The target was a phage tail assembly protein from Alcaligenes.

Target sequence: MSDVKLLTVQTLSTPINAYGKEHTELRLREPTVADVRALKSLPYSFASEDPVPRPLLDVCARYIARLGEVPESAVDQLGMQDFHTLAWAVVSFFISQGSDPAAQSQA

Starting minibinder sequence: SNSRLVAALIEVIKKYGKDVPDIVKQAKSNARAVLKRGTVTENSLKLWEAALSVAPDDEELKELVRKAKEQLAKQAQ

Structure prediction before any mutation:
């Protein structure tokens, strides 16, 4: 079950413009070690007393842009619901790897 | 429960911790916070041991792990 790949395709409630085109969905590829090295941070913190992941929204935005292959300015156009869903999808790449296949649909 | 979350964090530390120093920094901050206020658990110790495995020369982390083992042993009385 650890072989399940998280392919996140989000239908956007508010379209965004990237590279001169309007997009009504955004697809996030799976992150690699190179992505994490480039961004120099996980998209969440576990530094506090409780190790529960806390999303770092500014870092999540950078991951959304990188994994969705859109500029950060396009990420700034996302409606808040779309942004929240994508941010948790990004975090989930690092938390649900190989342990919970039922959660793969970006709940 | 926390055990699934800790297991996932251990995997992240092992996969990225050598290349992304902020990860070990966060694990140390977590350890300092738990030791200051909280009850040490076996799962927390495993998390910090994973951080030590990717940063074996980190003197602060060595000390944090040592203190965690002492605290855990004290709690098990």

Nothing here was measured: every structure and every effect on binding is a computed prediction.

## Round 1

Q26Y, S29R and N30K altered the binder's second helix. Gln26 had hydrogen-bonded to target Ser45 and the Phe46 backbone, Ser29 had rested on target Ala47, and Asn30 had bonded to the target backbone at Ala47 and Ser48.

For predicted binding, the set was strongly detrimental. The variant could not be placed reliably, perhaps because three larger side chains crowded a closely fitted target loop. The starting sequence remained the working design.

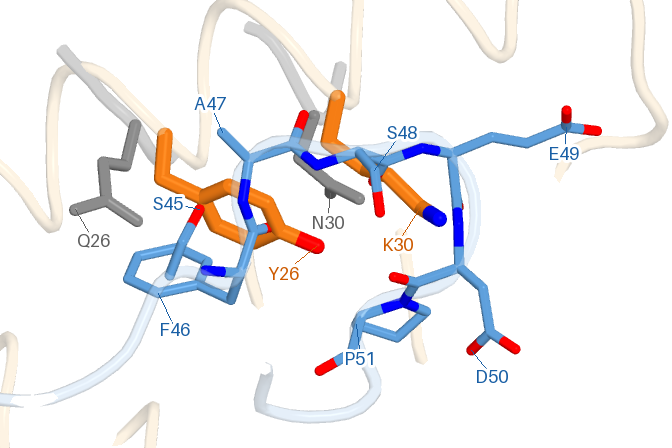
Q26Y and N30K overlaid on the earlier pose near target Ser45 to Pro51, with old side chains gray, new ones orange and target residues blue. The close-ups each come from a single predicted structure, whose polar contacts are dashed; only those that persist from model to model count as bonds in the text.

## Round 2

Q26D shortened the glutamine bonded to target Ser45 and Phe46, while G38A changed a binder loop glycine with no steady contact.

Under these mutations, the modelled interface became much weaker, and no dependable pose emerged. Aspartate may have been too short to keep those bonds, or the loop may have needed glycine's flexibility.

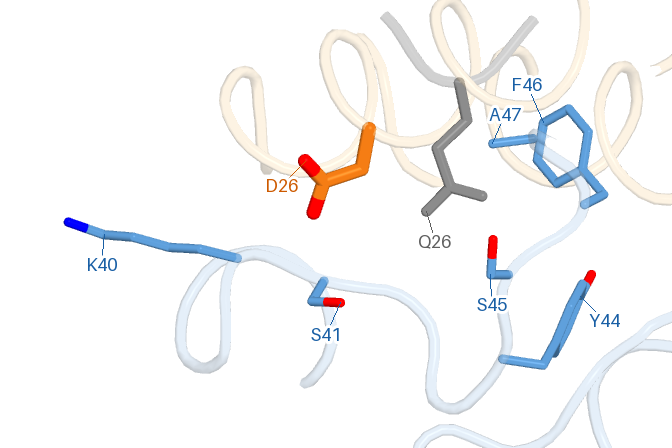
Q26D overlaid on the earlier pose, near target Tyr44, Ser45, Phe46 and Ala47.

## Round 3

I23F replaced a helix 2 isoleucine lying against target Leu42, and G38Y changed the same loop glycine outside the interface.

Applied to this binder, the pair was predicted to be very detrimental. With no trustworthy complex to inspect, a ring too bulky for the space beside target Leu42 was only one possibility; strain in the binder's loop was another.

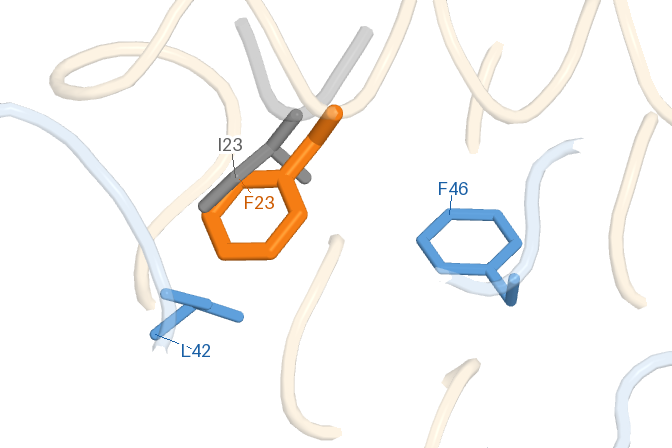
I23F beside target Leu42 and Phe46.

## Round 4

L9K and Y16M in helix 1 came with D22N in helix 2. Leu9 had contacted target Tyr44, Phe46 and Pro51; Tyr16 had covered target Val33, Val36 and Phe94; Asp22 had grazed target Lys40 and Ser41.

For computed binding, the combination was highly detrimental, leaving the binder's placement uncertain. Putting a charged lysine among hydrophobic rings seemed the likeliest cost, though it was not tested alone.

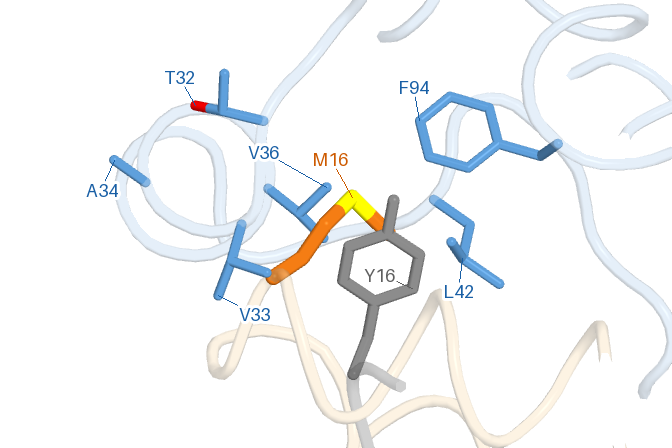
Y16M overlaid on the earlier pose, near target Val33, Val36, Leu42 and Phe94.

## Round 5

L9Q and Y16F revisited the residues on those two hydrophobic patches, and Q26S trimmed the glutamine bonded to target Ser45 and Phe46.

Under these mutations, the predicted interface became weaker. Phe16 kept the tyrosine's partners. Gln9 bonded to the target's Ala47 backbone but left Pro51, Ser26 made neither of glutamine's hydrogen bonds, and binder Ser29 and Asn30 lost target Ala47. A looser hold on that loop probably explained the decline, and the starting design stayed.

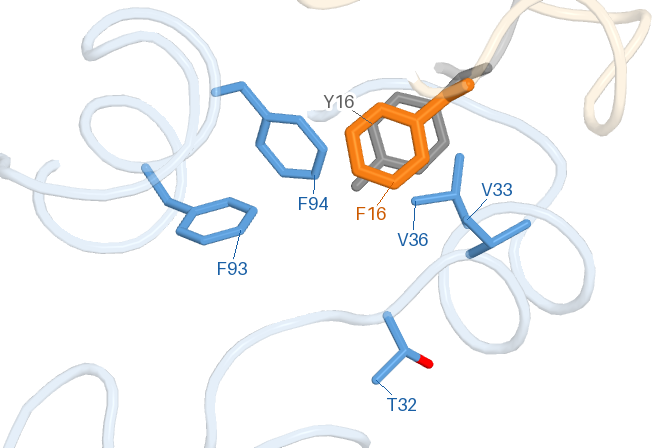
Y16F among target Val33, Val36, Phe93 and Phe94.

## Round 6

V12S, V20A and S44H came next. Val12 in helix 1 had touched target Leu42 and Phe94, Val20 in the following loop had touched target Val36 and Lys40, and Ser44 in helix 3 had lacked a steady partner.

Applied together, they were predicted to benefit binding, and this became the working design. Ser12 hydrogen-bonded to target Tyr44 and the Phe94 backbone, Ala20 settled against target Ser41 and Leu42, and His44 bonded to the target's Ser48 backbone. Binder Tyr16, Pro21 and Ile23 gained target Leu42, Lys40 and Tyr44, respectively, although Gln26 lost its hydrogen bonds. Smaller side chains at 12 and 20 may have allowed closer seating, but no single mutation could be credited.

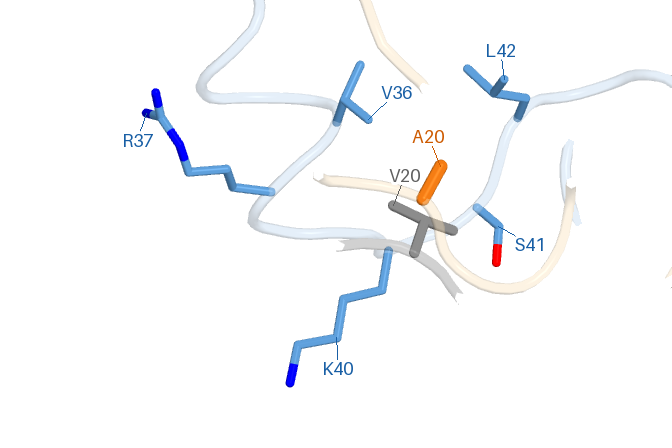
V20A near target Val36, Lys40, Ser41 and Leu42.

## Round 7

N2F, A8L and D22N were made on that background. Asn2, near the binder's amino terminus, had brushed target Val52; Ala8 in helix 1 had brushed target Ile95 and Gly98; Asp22 had hydrogen-bonded to target Ser41.

For predicted binding, the trio was beneficial, and all three were carried forward. Phe2 lay against target Asp50, while Leu8 only skimmed target Ile95. Asn22 contacted target Ser41 and bonded to the Leu42 backbone, though binder Asn43 lost target Pro51. An amide can donate a hydrogen bond where a carboxylate cannot, which may have suited this exposed backbone.

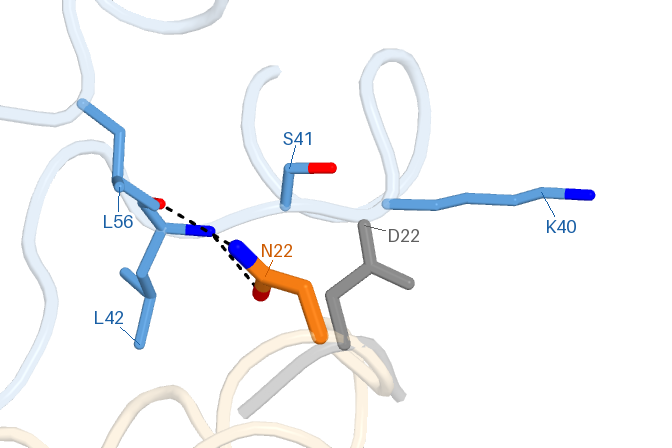
D22N near target Lys40, Ser41, Leu42 and Leu56.

## Round 8

L8F, L9F and I13V all fell in helix 1. Leu8 had skimmed target Ile95, Leu9 had nestled among target Tyr44, Pro53 and Ile95, and Ile13 had met target Phe46.

Under these mutations, the computed interface became much weaker. Yet Phe8 rested on target Ile95, Val13 kept target Phe46, and Phe9 spread over target Tyr44, Phe46 and Pro51 to Pro53. Position 9 lost target Ile95 and Phe2 lost target Asp50, but the contacts did not account for so large a drop.

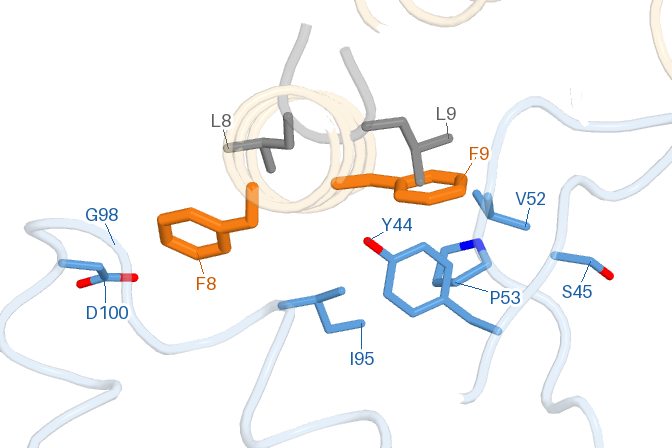
L9F and L8F near target Tyr44, Val52, Pro53 and Ile95.

## Round 9

L5V shortened a helix 1 leucine lying on target Val52 and Pro53. N22Q and N30K lengthened the asparagines bonded to the target backbone at Leu42 and Ala47, respectively.

Applied to the working design, they were predicted to harm binding severely. Val5 scarcely reached the target. Gln22 touched target Ser41 and Lys30 touched target Phe46, but both backbone bonds were gone, suggesting that asparagine's length mattered as well as its polarity.

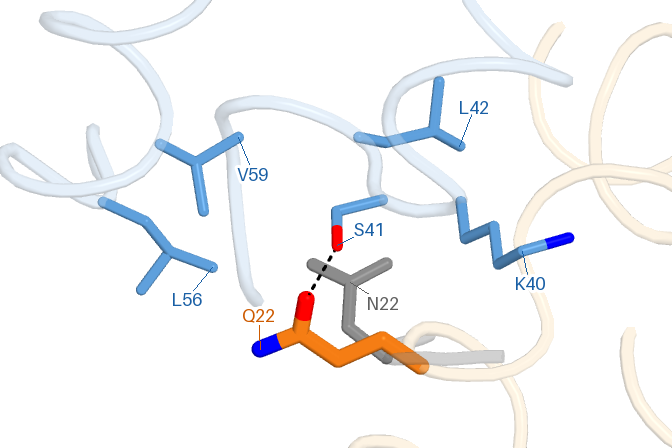
N22Q near target Ser41, Leu42, Leu56 and Val59.

## Round 10

Y16F, I23V and Q26E followed. Tyr16 had covered target Val33, Val36, Leu42 and Phe94; Ile23 had contacted target Leu42, Tyr44 and Phe46; Gln26 had leaned on target Ser45.

For predicted binding, the set was roughly neutral, and it was not adopted. Phe16 held the same patch and added target Gln97, suggesting that the hydroxyl was dispensable. Val23 lost target Tyr44, while Glu26 hydrogen-bonded to target Ser45 and reached Leu56, so gains and losses may have cancelled.

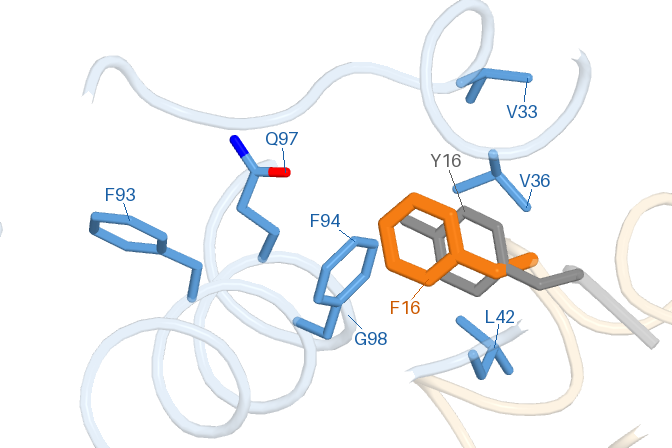
Y16F among target Val33, Val36, Leu42, Phe94 and Gln97.

## Round 11

N22K replaced the asparagine bonded to the target's Leu42 backbone, and Q26Y replaced the glutamine beside target Ser45.

Under this pair, the modelled interface became far weaker, with no convincing arrangement of the two chains. Both replacements were larger, and helix 2 may have run too close to the target loop to accommodate them.

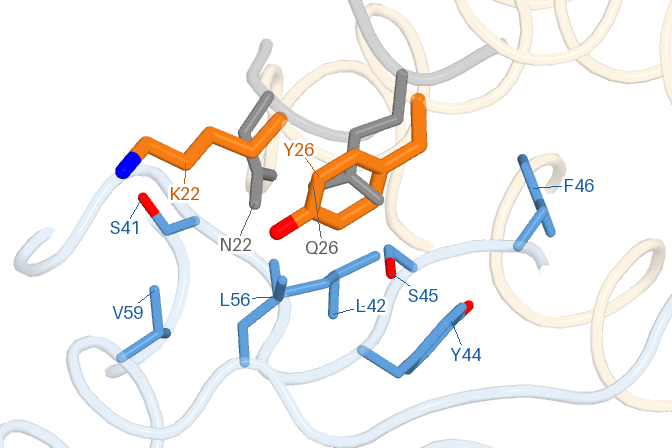
Q26Y and N22K overlaid on the earlier pose, near target Ser41, Leu42, Ser45 and Phe46.

## Round 12

F2W, L8F and L47Y enlarged three side chains. Phe2 had lain on target Asp50, Leu8 had grazed target Ile95, and Leu47 in helix 3 had contacted target Phe46 and Pro51.

Applied to this binder, they were predicted to be strongly detrimental. The pose was unresolved, so crowding by the new rings was plausible but could not be traced to one site.

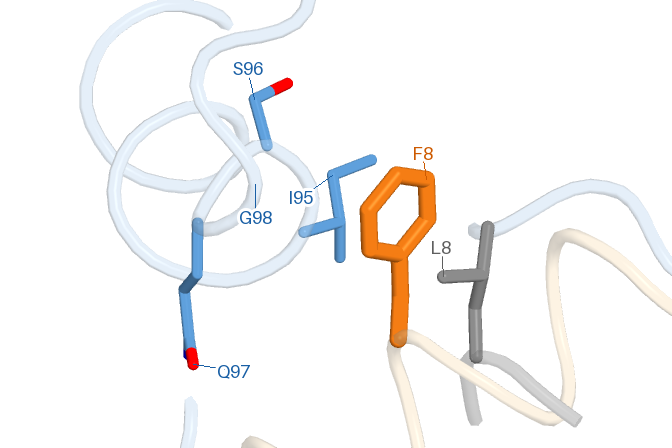
L8F beside target Ile95 to Gly98.

## Round 13

L8A, D19E and N22E were combined. Leu8 had only light contact with target Ile95, Asp19 at the end of helix 1 had formed a salt bridge with target Arg37, and Asn22 had held target Ser41 and Leu42.

For expected binding, the set was very detrimental. Ala8 still met target Ile95 and Glu19 kept the salt bridge, but Glu22 had no steady partner and binder Pro21 lost target Lys40. The damage probably centred on the start of helix 2.

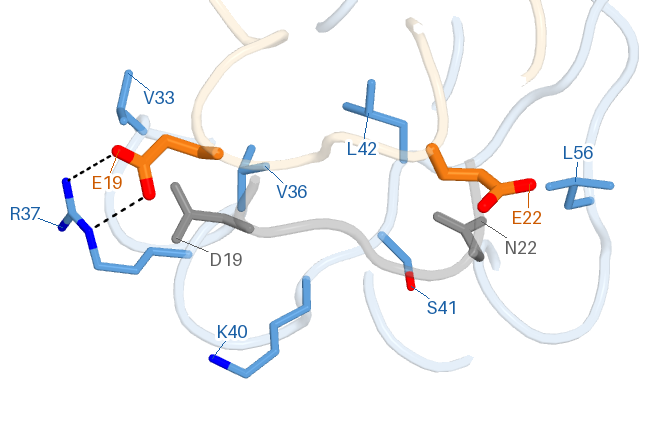
D19E and N22E near target Arg37, Lys40, Ser41 and Leu42.

## Round 14

L5K, N30E and R37G each changed a charge. Leu5 had covered target Val52 and Pro53, Asn30 had bonded to the target's Ala47 backbone, and the binder's Arg37, in helix 2, had brushed target Ser48 and Glu49.

Under these mutations, the predicted interface became weaker. Lys5 only grazed target Val52, Glu30 touched target Phe46 and Ser48 without the backbone bond, and Gly37 made no lasting contact. Losing both hydrophobic cover and a hydrogen bond was the likely cost.

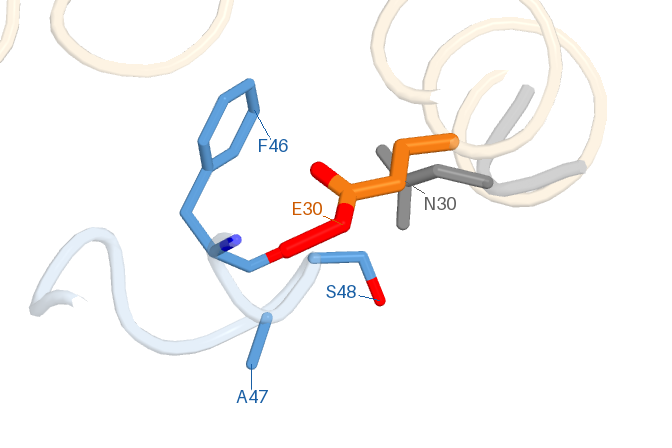
N30E beside target Phe46, Ala47 and Ser48.

## Round 15

N22H, Q26K and R37E ran along helix 2, where Asn22 had engaged target Ser41 and Leu42, Gln26 had met target Ser45, and binder Arg37 had just reached target Ser48 and Glu49.

Applied together, they were predicted to impair binding greatly, and no credible pose remained. Glu37 might have repelled target Glu49, while His22 might have disrupted the backbone bond.

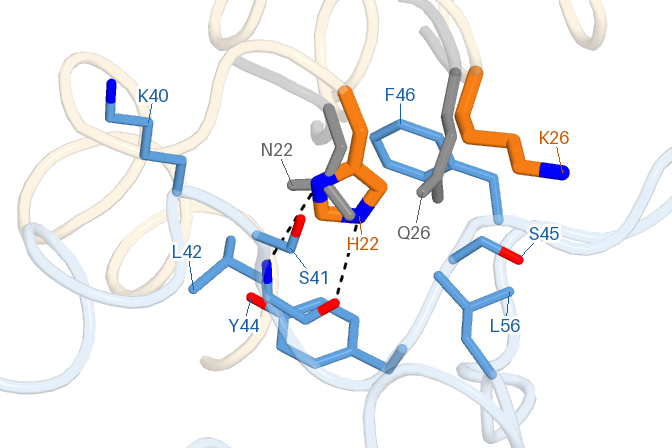
N22H and Q26K near target Ser41, Leu42, Tyr44 and Ser45.

## Round 16

F2Y, A20L and N30Q each added size. Phe2 had contacted target Asp50, Ala20 had sat against target Ser41 and Leu42, and Asn30 had bonded to the target's Ala47 backbone.

For computed binding, the combination was highly detrimental, and the binder found no well-defined position. Leucine may have overfilled alanine's space, or glutamine may have carried its amide past the backbone partner.

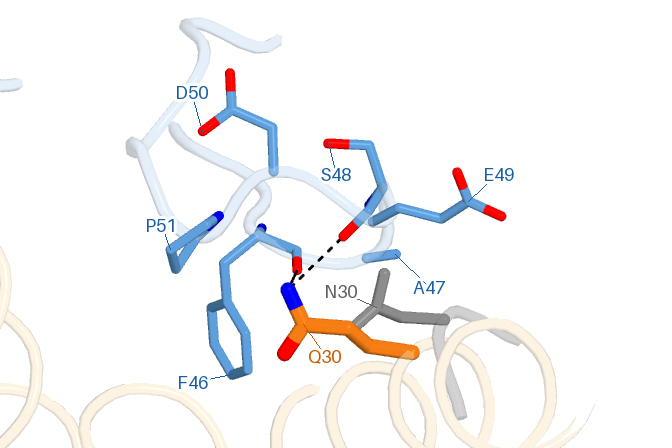
N30Q near target Phe46 to Pro51.

## Round 17

L8K, D19E and A20F changed the leucine skimming target Ile95, the aspartate paired with target Arg37, and the alanine against target Ser41 and Leu42.

Under these mutations, the modelled interface became much weaker. The placement was too uncertain to read contacts from, but a second loss involving a large residue at binder position 20 suggested little room there.

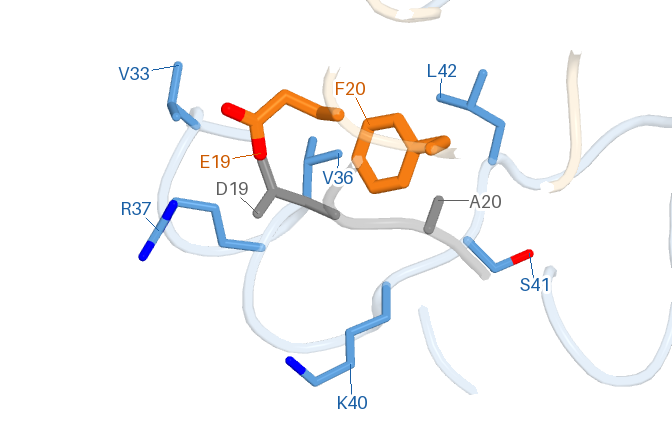
A20F and D19E near target Val36, Arg37, Ser41 and Leu42.

## Round 18

L8V, S12T and D19E each added or removed one carbon. Leu8 had grazed target Ile95, Ser12 had bonded to target Tyr44 and the Phe94 backbone, and Asp19 had paired with target Arg37.

Applied to the working design, they were predicted to be severely detrimental. Val8 met target Ile95 and Glu19 kept the salt bridge, but Thr12 made neither of serine's hydrogen bonds. Binder Leu9, Ile23 and Leu47 also lost target Pro53, Tyr44 and Pro51, respectively, despite some gains nearby. Threonine's extra methyl may have disturbed a tight site.

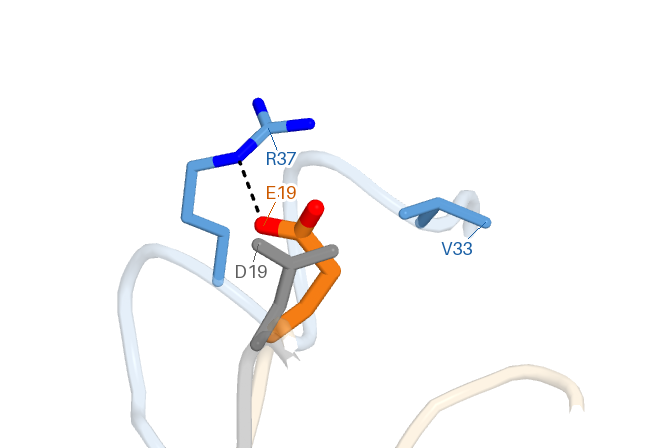
D19E near target Val33 and Arg37, with the old binder overlaid on the new pose.

## Round 19

V34A and K67Q were made on the working design, still that of round 7. Val34 in helix 2 had lightly touched target Ser48, and Lys67 in helix 4 had made no steady contact.

For predicted binding, the pair was beneficial, and both were kept. Neither new residue held the target. However, binder Gln26 gained bonds to the target backbone at Tyr44 and Phe46, and binder His44 gained one at Phe46, while binder Leu47 lost target Pro51. The effect seemed indirect, perhaps a small reseating against the loop, and the contacts did not establish its cause.

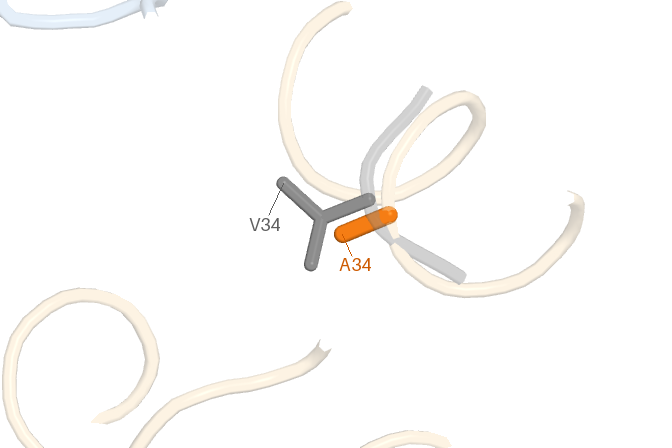
V34A with the old binder overlaid on the new pose and no target residue close enough to draw.

## The resulting design

The round 19 design was the best overall, predicted to bind far better than the start. It carried N2F, A8L, V12S, V20A, D22N, V34A, S44H and K67Q, and its interface was modelled with confidence.

Final sequence: SFSRLVALLIESIKKYGKDAPNIVKQAKSNARAALKRGTVTENHLKLWEAALSVAPDDEELKELVRQAKEQLAKQAQ

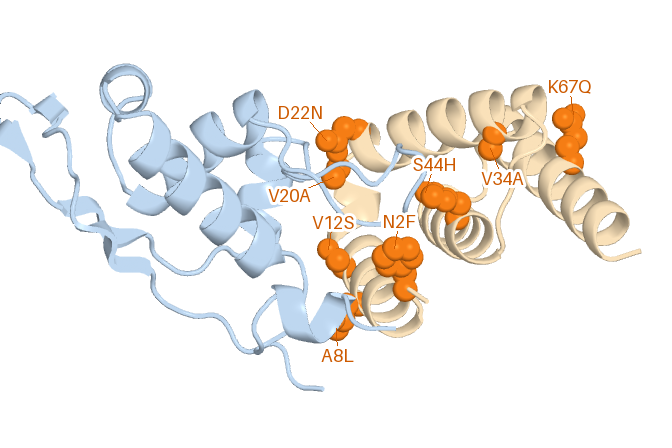
The whole final complex, with the target pale blue, the binder pale orange and side chains that differ from the start as orange spheres.

## What this target wants

The predictions favored fitted hydrophobic contacts: binder Leu5 and Leu9 around target Pro53, binder Ile13, Ile23 and Leu47 around target Phe46, and an aromatic ring at binder position 16 over target Val33, Val36, Leu42 and Phe94. Binder Phe2 extended that cover across target Asp50 to Val52.

They also favored polar side chains of the right reach for the target's exposed backbone. Binder Ser12 bonded to target Phe94, Asn22 to target Leu42, Gln26 to target Tyr44 and Phe46, and His44 to target Phe46 and Ser48. Alanine suited binder position 20, and asparagine position 30. Salt bridges flanked the site, from binder Asp19 to target Arg37 and from binder Arg37 to target Glu49.

Because mutations always came in groups, the cautions for single positions were inferences. The predictions disfavored designs with lysine at binder position 5 or 9, phenylalanine at 9 or 23, bulk at 20, tyrosine at 26, or anything larger than serine at 12, aspartate at 19 or asparagine at 22 and 30. Preserving a close fit and its backbone hydrogen bonds appeared to matter more than adding surface.